The surface covered by the binder is a largely helical face of a DUF1320 domain-containing protein from Sulfitobacter. It combines a polar stretch near the N-terminus, a central region of mixed charged and nonpolar side chains, and a further helix leading into a loop. The binder is a 63-residue minibinder that lays two helices across this face. All structures and changes in binding described here are computed, not measured.

Target sequence: MTYATVDDLKQTIPNRDLALLTDFDGAGDTVDDSRLEAALRDGTAEVNGMISKVVALPLDNPPDMLRVACRDIAIHRLYANAGRVTETQQKLRDAAMSYLRMIRDGKVSIGDSEGGAEVEASEGAMTIEGPERVFTRDSLRRF

Starting binder sequence: SSSSSSSKEELLELFEKIKEAYQEAFREYMKEAEDDGDYEEYLPNMKNRMKEFDRAFRKALNQ

Predicted structure:
Amino acid sequence: MTYATVDDLKQTIPNRDLALLTDFDGAGDTVDDSRLEAALRDGTAEVNGMISKVVALPLDNPPDMLRVACRDIAIHRLYANAGRVTETQQKLRDAAMSYLRMIRDGKVSIGDSEGGAEVEASEGAMTIEGPERVFTRDSLRRF
Amino acid sequence: SSSSSSSKEELLELFEKIKEAYQEAFREYMKEAEDDGDYEEYLPNMKNRMKEFDRAFRKALNQ
Repeated sequence: MTYATVDDLKQTIPNRDLALLTDFDGAGDTVDDSRLEAALRDGTAEVNGMISKVVALPLDNPPDMLRVACRDIAIHRLYANAGRVTETQQKLRDAAMSYLRMIRDGKVSIGDSEGGAEVEASEGAMTIEGPERVFTRDSLRRF
Repeated sequence: SSSSSSSKEELLELFEKIKEAYQEAFREYMKEAEDDGDYEEYLPNMKNRMKEFDRAFRKALNQ
């Protein structure tokens, strides 16, 4: 069992990049799902290593932040395997680890499920603004 | 002013830092996608990455 799935990776990392990251010793034009699965197992092991002392594992219904953390740790592993680690992917891995440390330290409590429906409304304004705000070079530079 | 707001303040500070890292990643990926002519293919993926973080984070804050 992994906290994140191959589909999570495919929905997060563009197809072109996934092919380059998993077929780095071939033509680089086909995604290798087995390498995606291996990275997800690595990410799951890191999550479990951080939280095992404060929760009983395995979790039946892990909270969504564990899926996000596992996803981003796995992505970093894919970049590392291909020799392409960027500062940005390293920052996102570090962020995932920081969240997991807060769980380990008891500052964030988790259980199986966080409960019902997710509301879509943003409060506290994550700066992702929907499709109209196309994140082009001009838009990003200006805002 | 003391104990109960301190852990929440740390959590909020952490989320601001993560949000900044996601925004930076989004800008860099979309810049590269635009340069390669793949902007339309990359946009849904990067939006999904940020949306899933935002959704998961807001659930964690409501705990």

Each variant is built on, and compared with, the best design so far, called the template. Target residues are labelled as such, and all others belong to the binder.

## Variant 1: L11M/A25P/A56I

With L11M/A25P/A56I, the modelled complex seems far more loosely bound. No reliable pose emerges, so the new contacts are unknown. In the template, L11 rests on target V108, A25 on target T88 and L92, and A56 on target D64 and M65. Proline may disrupt the first helix, and branched isoleucine may crowd the second, but their effects cannot be separated.

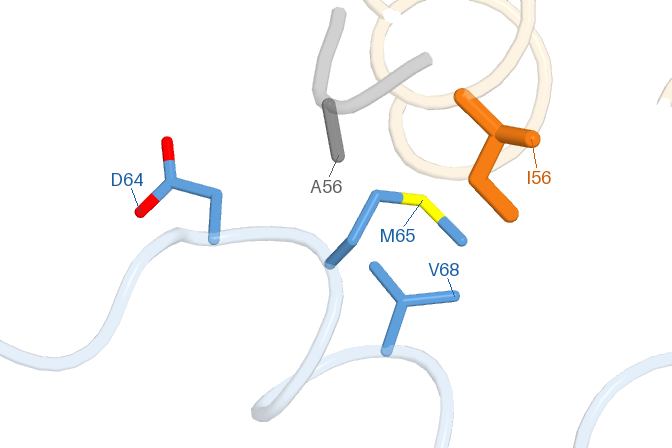
A56I laid onto the template's pose near target D64, M65 and V68, with the old side chain gray, the new one orange and target residues blue. Throughout, dashed lines are the polar contacts of just the one model drawn; the description keeps to bonds found in a majority of the models.

## Variant 2: S3M/S7A

The prediction for S3M/S7A is reduced binding. Neither serine has a steady contact, whereas A7 lies against target K107 and M3 grazes it. However, the binder shifts, separating L14 from target M102 and breaking the hydrogen bond from R49 to target Q89. These losses may outweigh the small gains near the binder's N-terminus.

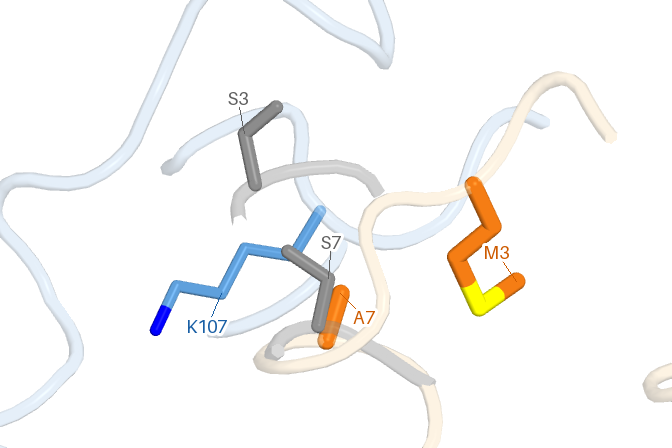
S7A and S3M near target K107, with the old binder laid onto the new pose.

## Variant 3: Y22F/E28Q/D54H

The interface of Y22F/E28Q/D54H is predicted to be far worse than the template's. Y22, in the first helix, hydrogen-bonds to target R71 and D72. Phenylalanine still meets target L92 and adds target F143, but lacks the hydroxyl for those bonds. Q28 gives up a hydrogen bond to target T88, and H54 leaves target M126. All three swaps remove contacts, so the cost may be shared.

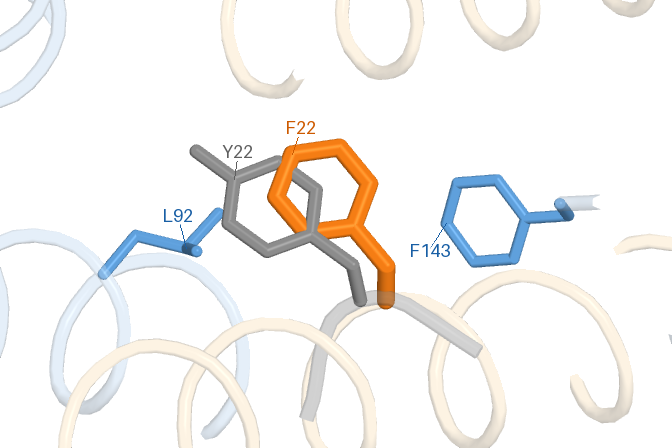
Y22F with target L92 and F143, the old binder laid onto the new pose.

## Variant 4: Y22D/R55H

Set against the template, Y22D/R55H is expected to bind more weakly. Aspartate loses the tyrosine's hydrogen bonds and its contact with target L92, and places a negative charge near target D72, where repulsion is plausible. H55 only brushes target D64, and R55 had no steady partner, so position 22 is the likelier cause.

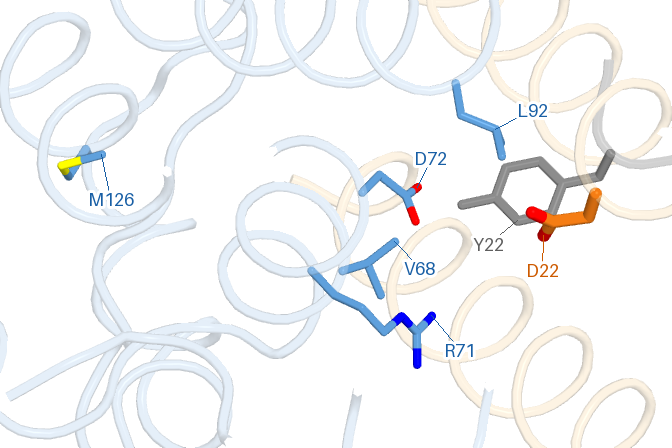
Y22D among target V68, R71, D72, L92 and M126.

## Variant 5: S2N/A21L/E52T

With S2N/A21L/E52T, the predicted complex seems more tightly bound, and this variant becomes the template. A21 scarcely reaches target L92, while the longer leucine settles against target K91, whose side chain has a nonpolar stem. In the second helix, T52 trades the glutamate's salt bridge with target R67 for a hydrogen bond to target R71. Either change could help. Position 2 makes no steady contact before or after.

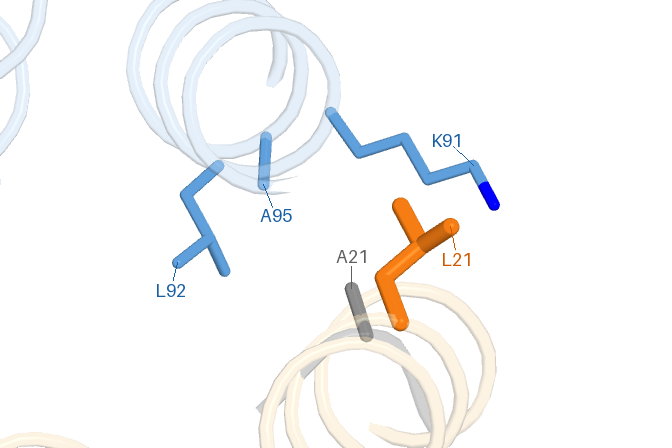
A21L beside target K91, L92 and A95.

## Variant 6: E24D/E34D/A56M

E24D/E34D/A56M lowers predicted binding. M56 meets the same target residues as alanine, D64 and M65, but the pose moves: Y42 leaves target D17, and N45 loses its hydrogen bond to the backbone of target K10. The added bulk may displace the second helix. Position 24 merely switches a faint contact from target K91 to target T88, and loop position 34 stays unengaged.

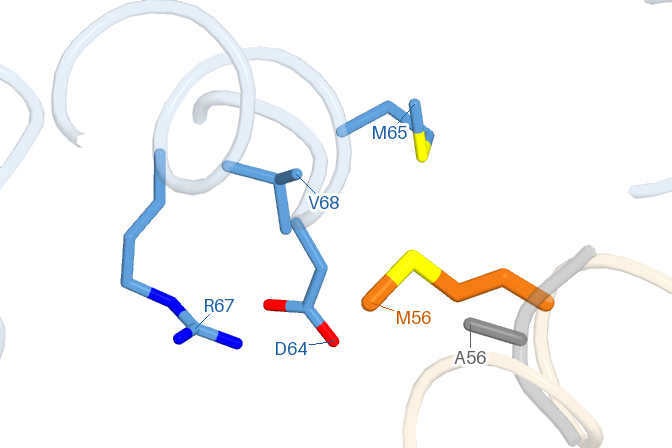
A56M near target D64, M65, R67 and V68, with the old binder laid onto the new pose.

## Variant 7: L14A/K47F

L14A/K47F gives a computed interface that is likely poorer than the template's. L14 lies on target S98 and Y99, whereas alanine touches target M102 instead as the binder shifts. F15 and I18 find new partners, but F57 leaves target M65. Since position 47 has no steady contact in either form, the lost leucine packing is the more plausible explanation.

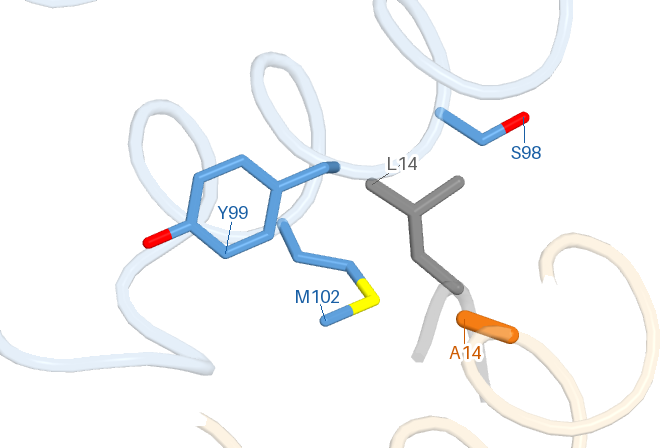
L14A with target S98, Y99 and M102.

## Variant 8: L14F/M50F/D54N

Compared with the template, L14F/M50F/D54N is modelled as the weaker binder. F14 keeps target Y99 and exchanges target S98 for A95 and M102. F50 retains target P131 and moves from target I128 to V134 and F135. N54 loses the aspartate's packing on target M126 and I128, and F57 parts from target M65. The larger aromatic side chains evidently do not offset these changes, although no single cause stands out.

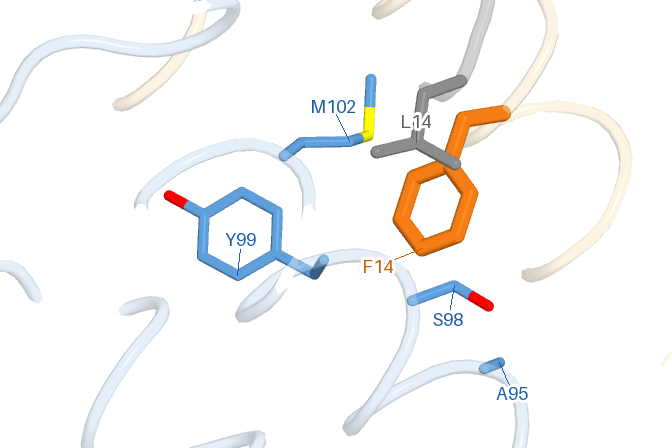
L14F among target A95, S98, Y99 and M102.

## Variant 9: K19F/D38E/A56W

With K19F/D38E/A56W, the complex seems much looser in the prediction. F19 moves from target M126 to F135, and E38 preserves the salt bridge to target R16. W56 adds target V68 to the alanine's contacts, but N45 loses its hydrogen bonds to the backbone of target K10 and Q11. The resemblance to variant 6 suggests that bulk at position 56 disturbs contacts farther along the helix.

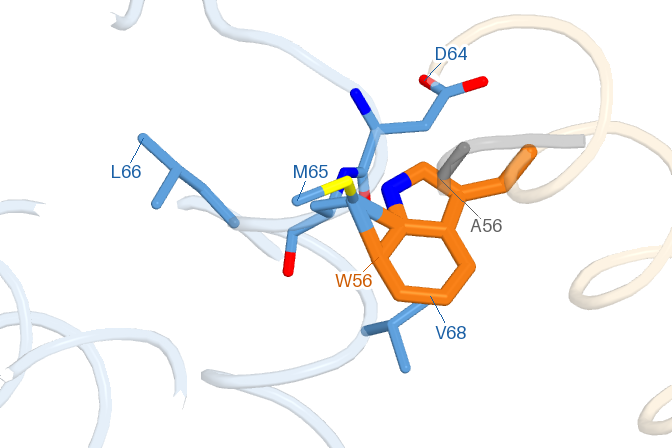
A56W beside target D64, M65, L66 and V68.

## Variant 10: R58K/K59E

R58K/K59E leaves predicted binding about the same, and the template is kept. Near the end of the second helix, K58 loses the arginine's contact with target A125. E59 replaces a salt bridge to target D64 with a hydrogen bond to that residue's backbone. Gains and losses in the first helix may roughly cancel, and the salt bridge appears dispensable.

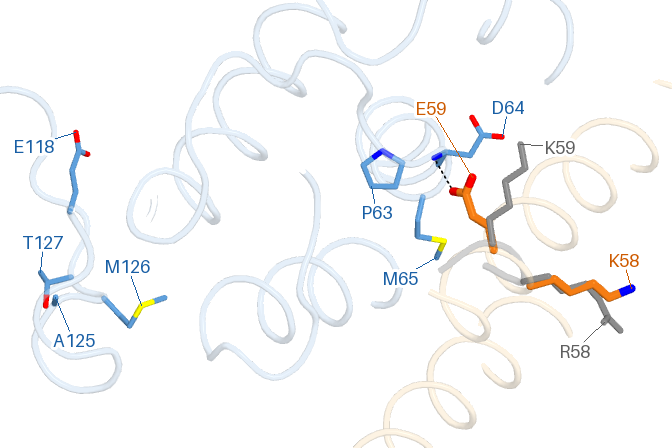
R58K and K59E with target P63, D64, M65, E118, A125, M126 and T127.

## Variant 11: S7A/N45Q

The modelled interface of S7A/N45Q is likely better than the template's, so both swaps are carried forward. Position 7 touches target K107 before and after. Q45 stays on target Q11, T12 and P14, but gives up target I13 and the asparagine's backbone hydrogen bonds, and Y42 leaves target D17. The benefit may lie in the shifted pose, which brings E10 onto target M102, Y22 onto target D72 and E24 onto target T88.

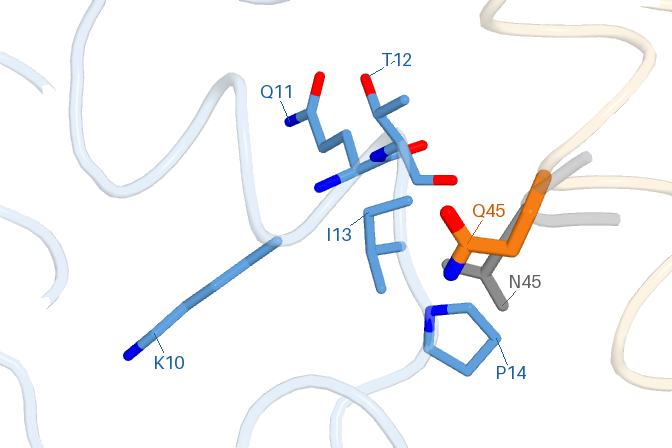
N45Q along target K10, Q11, T12, I13 and P14, with the old binder laid onto the new pose.

## Variant 12: L14V/R49Y

Relative to the template, L14V/R49Y is predicted to bind far more weakly. The variant cannot be placed on the target with confidence. In the template, L14 covers target A95, S98 and Y99, and R49 rests on target T12 while forming a salt bridge with target D72. Valine is shorter and less suited to a helix, and tyrosine has no positive charge, so both swaps could contribute.

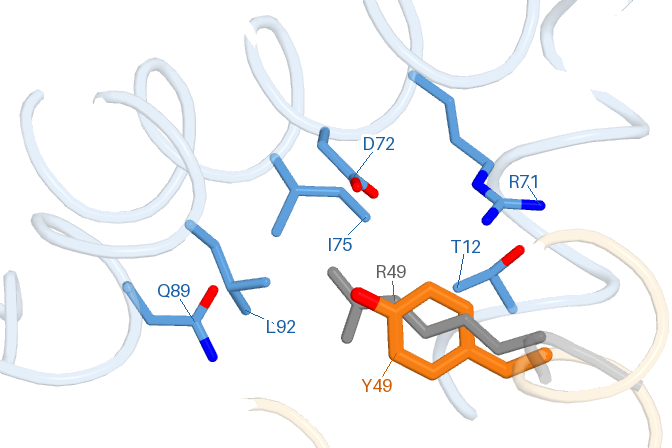
R49Y laid onto the template's pose among target T12, R71, D72, I75, Q89 and L92.

## Variant 13: I18A/Q45M

With I18A/Q45M, the computed complex seems far less tightly bound. I18 sits on target A95, while alanine only skims target L92, probably leaving a gap under the first helix. M45 keeps the glutamine's packing and adds target I13, but has no amide to offer this polar stretch. These modest contact changes do not fully explain so large a drop.

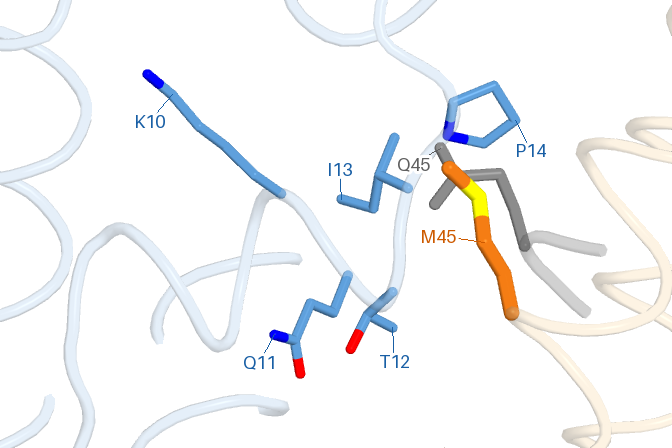
Q45M along target K10, Q11, T12, I13 and P14.

## Variant 14: Y22W/T52M/F53M

The predicted effect of Y22W/T52M/F53M is weaker binding. Tryptophan extends to target T12, I13 and I75 and still hydrogen-bonds to target D72, but no longer to target R71. M52 also loses its bond to target R71, and both methionines lie on target V68, with position 53 leaving target M65. Q45 comes away from target Q11 and T12. Broader packing apparently fails to replace the polar contacts.

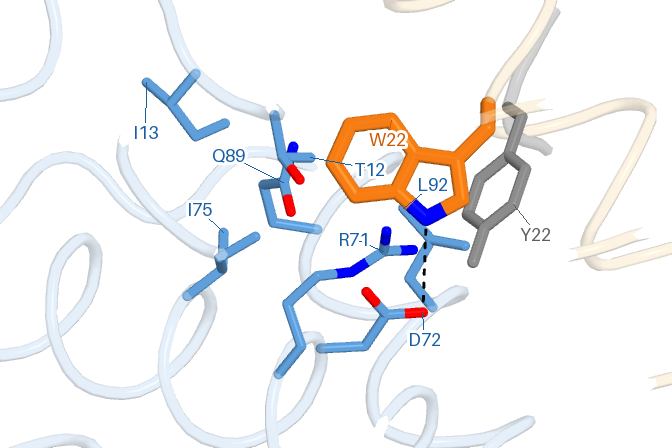
Y22W among target T12, I13, R71, D72, I75, Q89 and L92.

## Variant 15: Q23K/N62A

Q23K/N62A yields a predicted interface about equal to the template's, and is not carried forward. Neither position, one in each helix, contacts the target steadily before or after. The pose shifts, but a neutral result is consistent with both lying outside the interface.

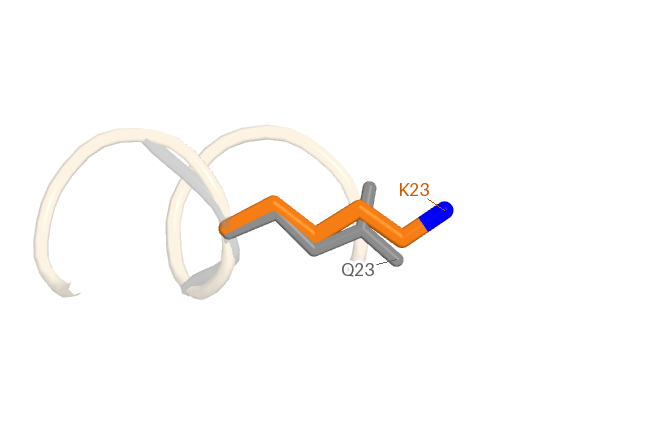
Q23K with the old binder laid onto the new pose and no target residue close enough to be drawn.

## Variant 16: S3M/K59E

Against the template, S3M/K59E is expected to bind more tightly, and it takes over that role. M3 lightly touches target K107 and V108, where serine had no steady contact. E59 exchanges the salt bridge with target D64 for a hydrogen bond to its backbone and packing on target P63, despite the nearby like charge. Both swaps appeared earlier without a gain, in variants 2 and 10, so their value seems to depend on the accompanying sequence.

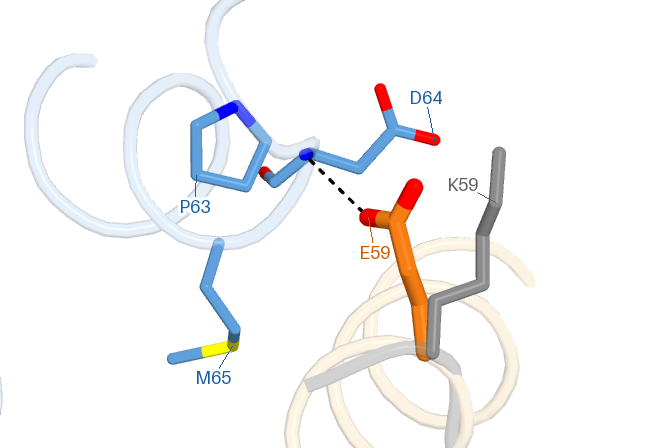
K59E beside target P63, D64 and M65, with the old binder laid onto the new pose.

## Variant 17: I18M/D36S

With I18M/D36S, the modelled complex seems more loosely bound. M18 still lies on target A95, and S36 grazes target R16, where aspartate had no steady contact. In the shifted pose, Y22 loses its hydrogen bond to target R71, Y29 leaves target D17, and the E32 backbone releases target R16. Flexible methionine may position the first helix less well than isoleucine, though the swap is not tested alone.

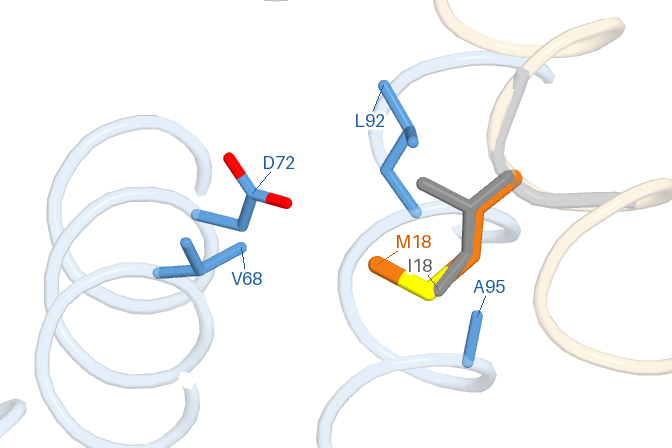
I18M near target V68, D72, L92 and A95.

## Requirements of the target surface

The best design overall is variant 16, which carries S2N/S3M/S7A/A21L/N45Q/E52T/K59E. It is predicted to bind far better than the starting design, with a confidently modelled interface.

Final binder sequence: SNMSSSAKEELLELFEKIKELYQEAFREYMKEAEDDGDYEEYLPQMKNRMKTFDRAFREALNQ

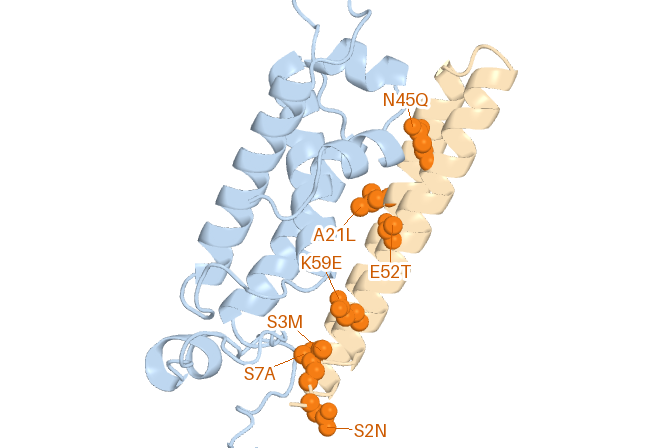
The final complex, with the target pale blue, the binder pale orange and side chains that differ from the start as orange spheres.

Because every variant combines swaps, preferences at single positions remain inferences. Along the first helix, the predictions favor medium-sized aliphatic side chains: L11, L14, I18 and L21 cover the target from V108 through Y99 and A95 to K91 and L92. At the centre they favor polar groups matched to target R71 and D72, supplied by Y22, which also packs on target L92, by T52 and by the positive charge of R49.

In the second helix, the predictions favor an amide, particularly glutamine, at position 45 against target K10 to I13, and a small alanine at 56, with F53 and F57 beside it on target M65. Position 59 accepts glutamate, while 23 and 62 appear tolerant. They weigh against enlarging position 56, replacing Y22, L14 or I18, removing the charge at 49, and placing proline within the first helix.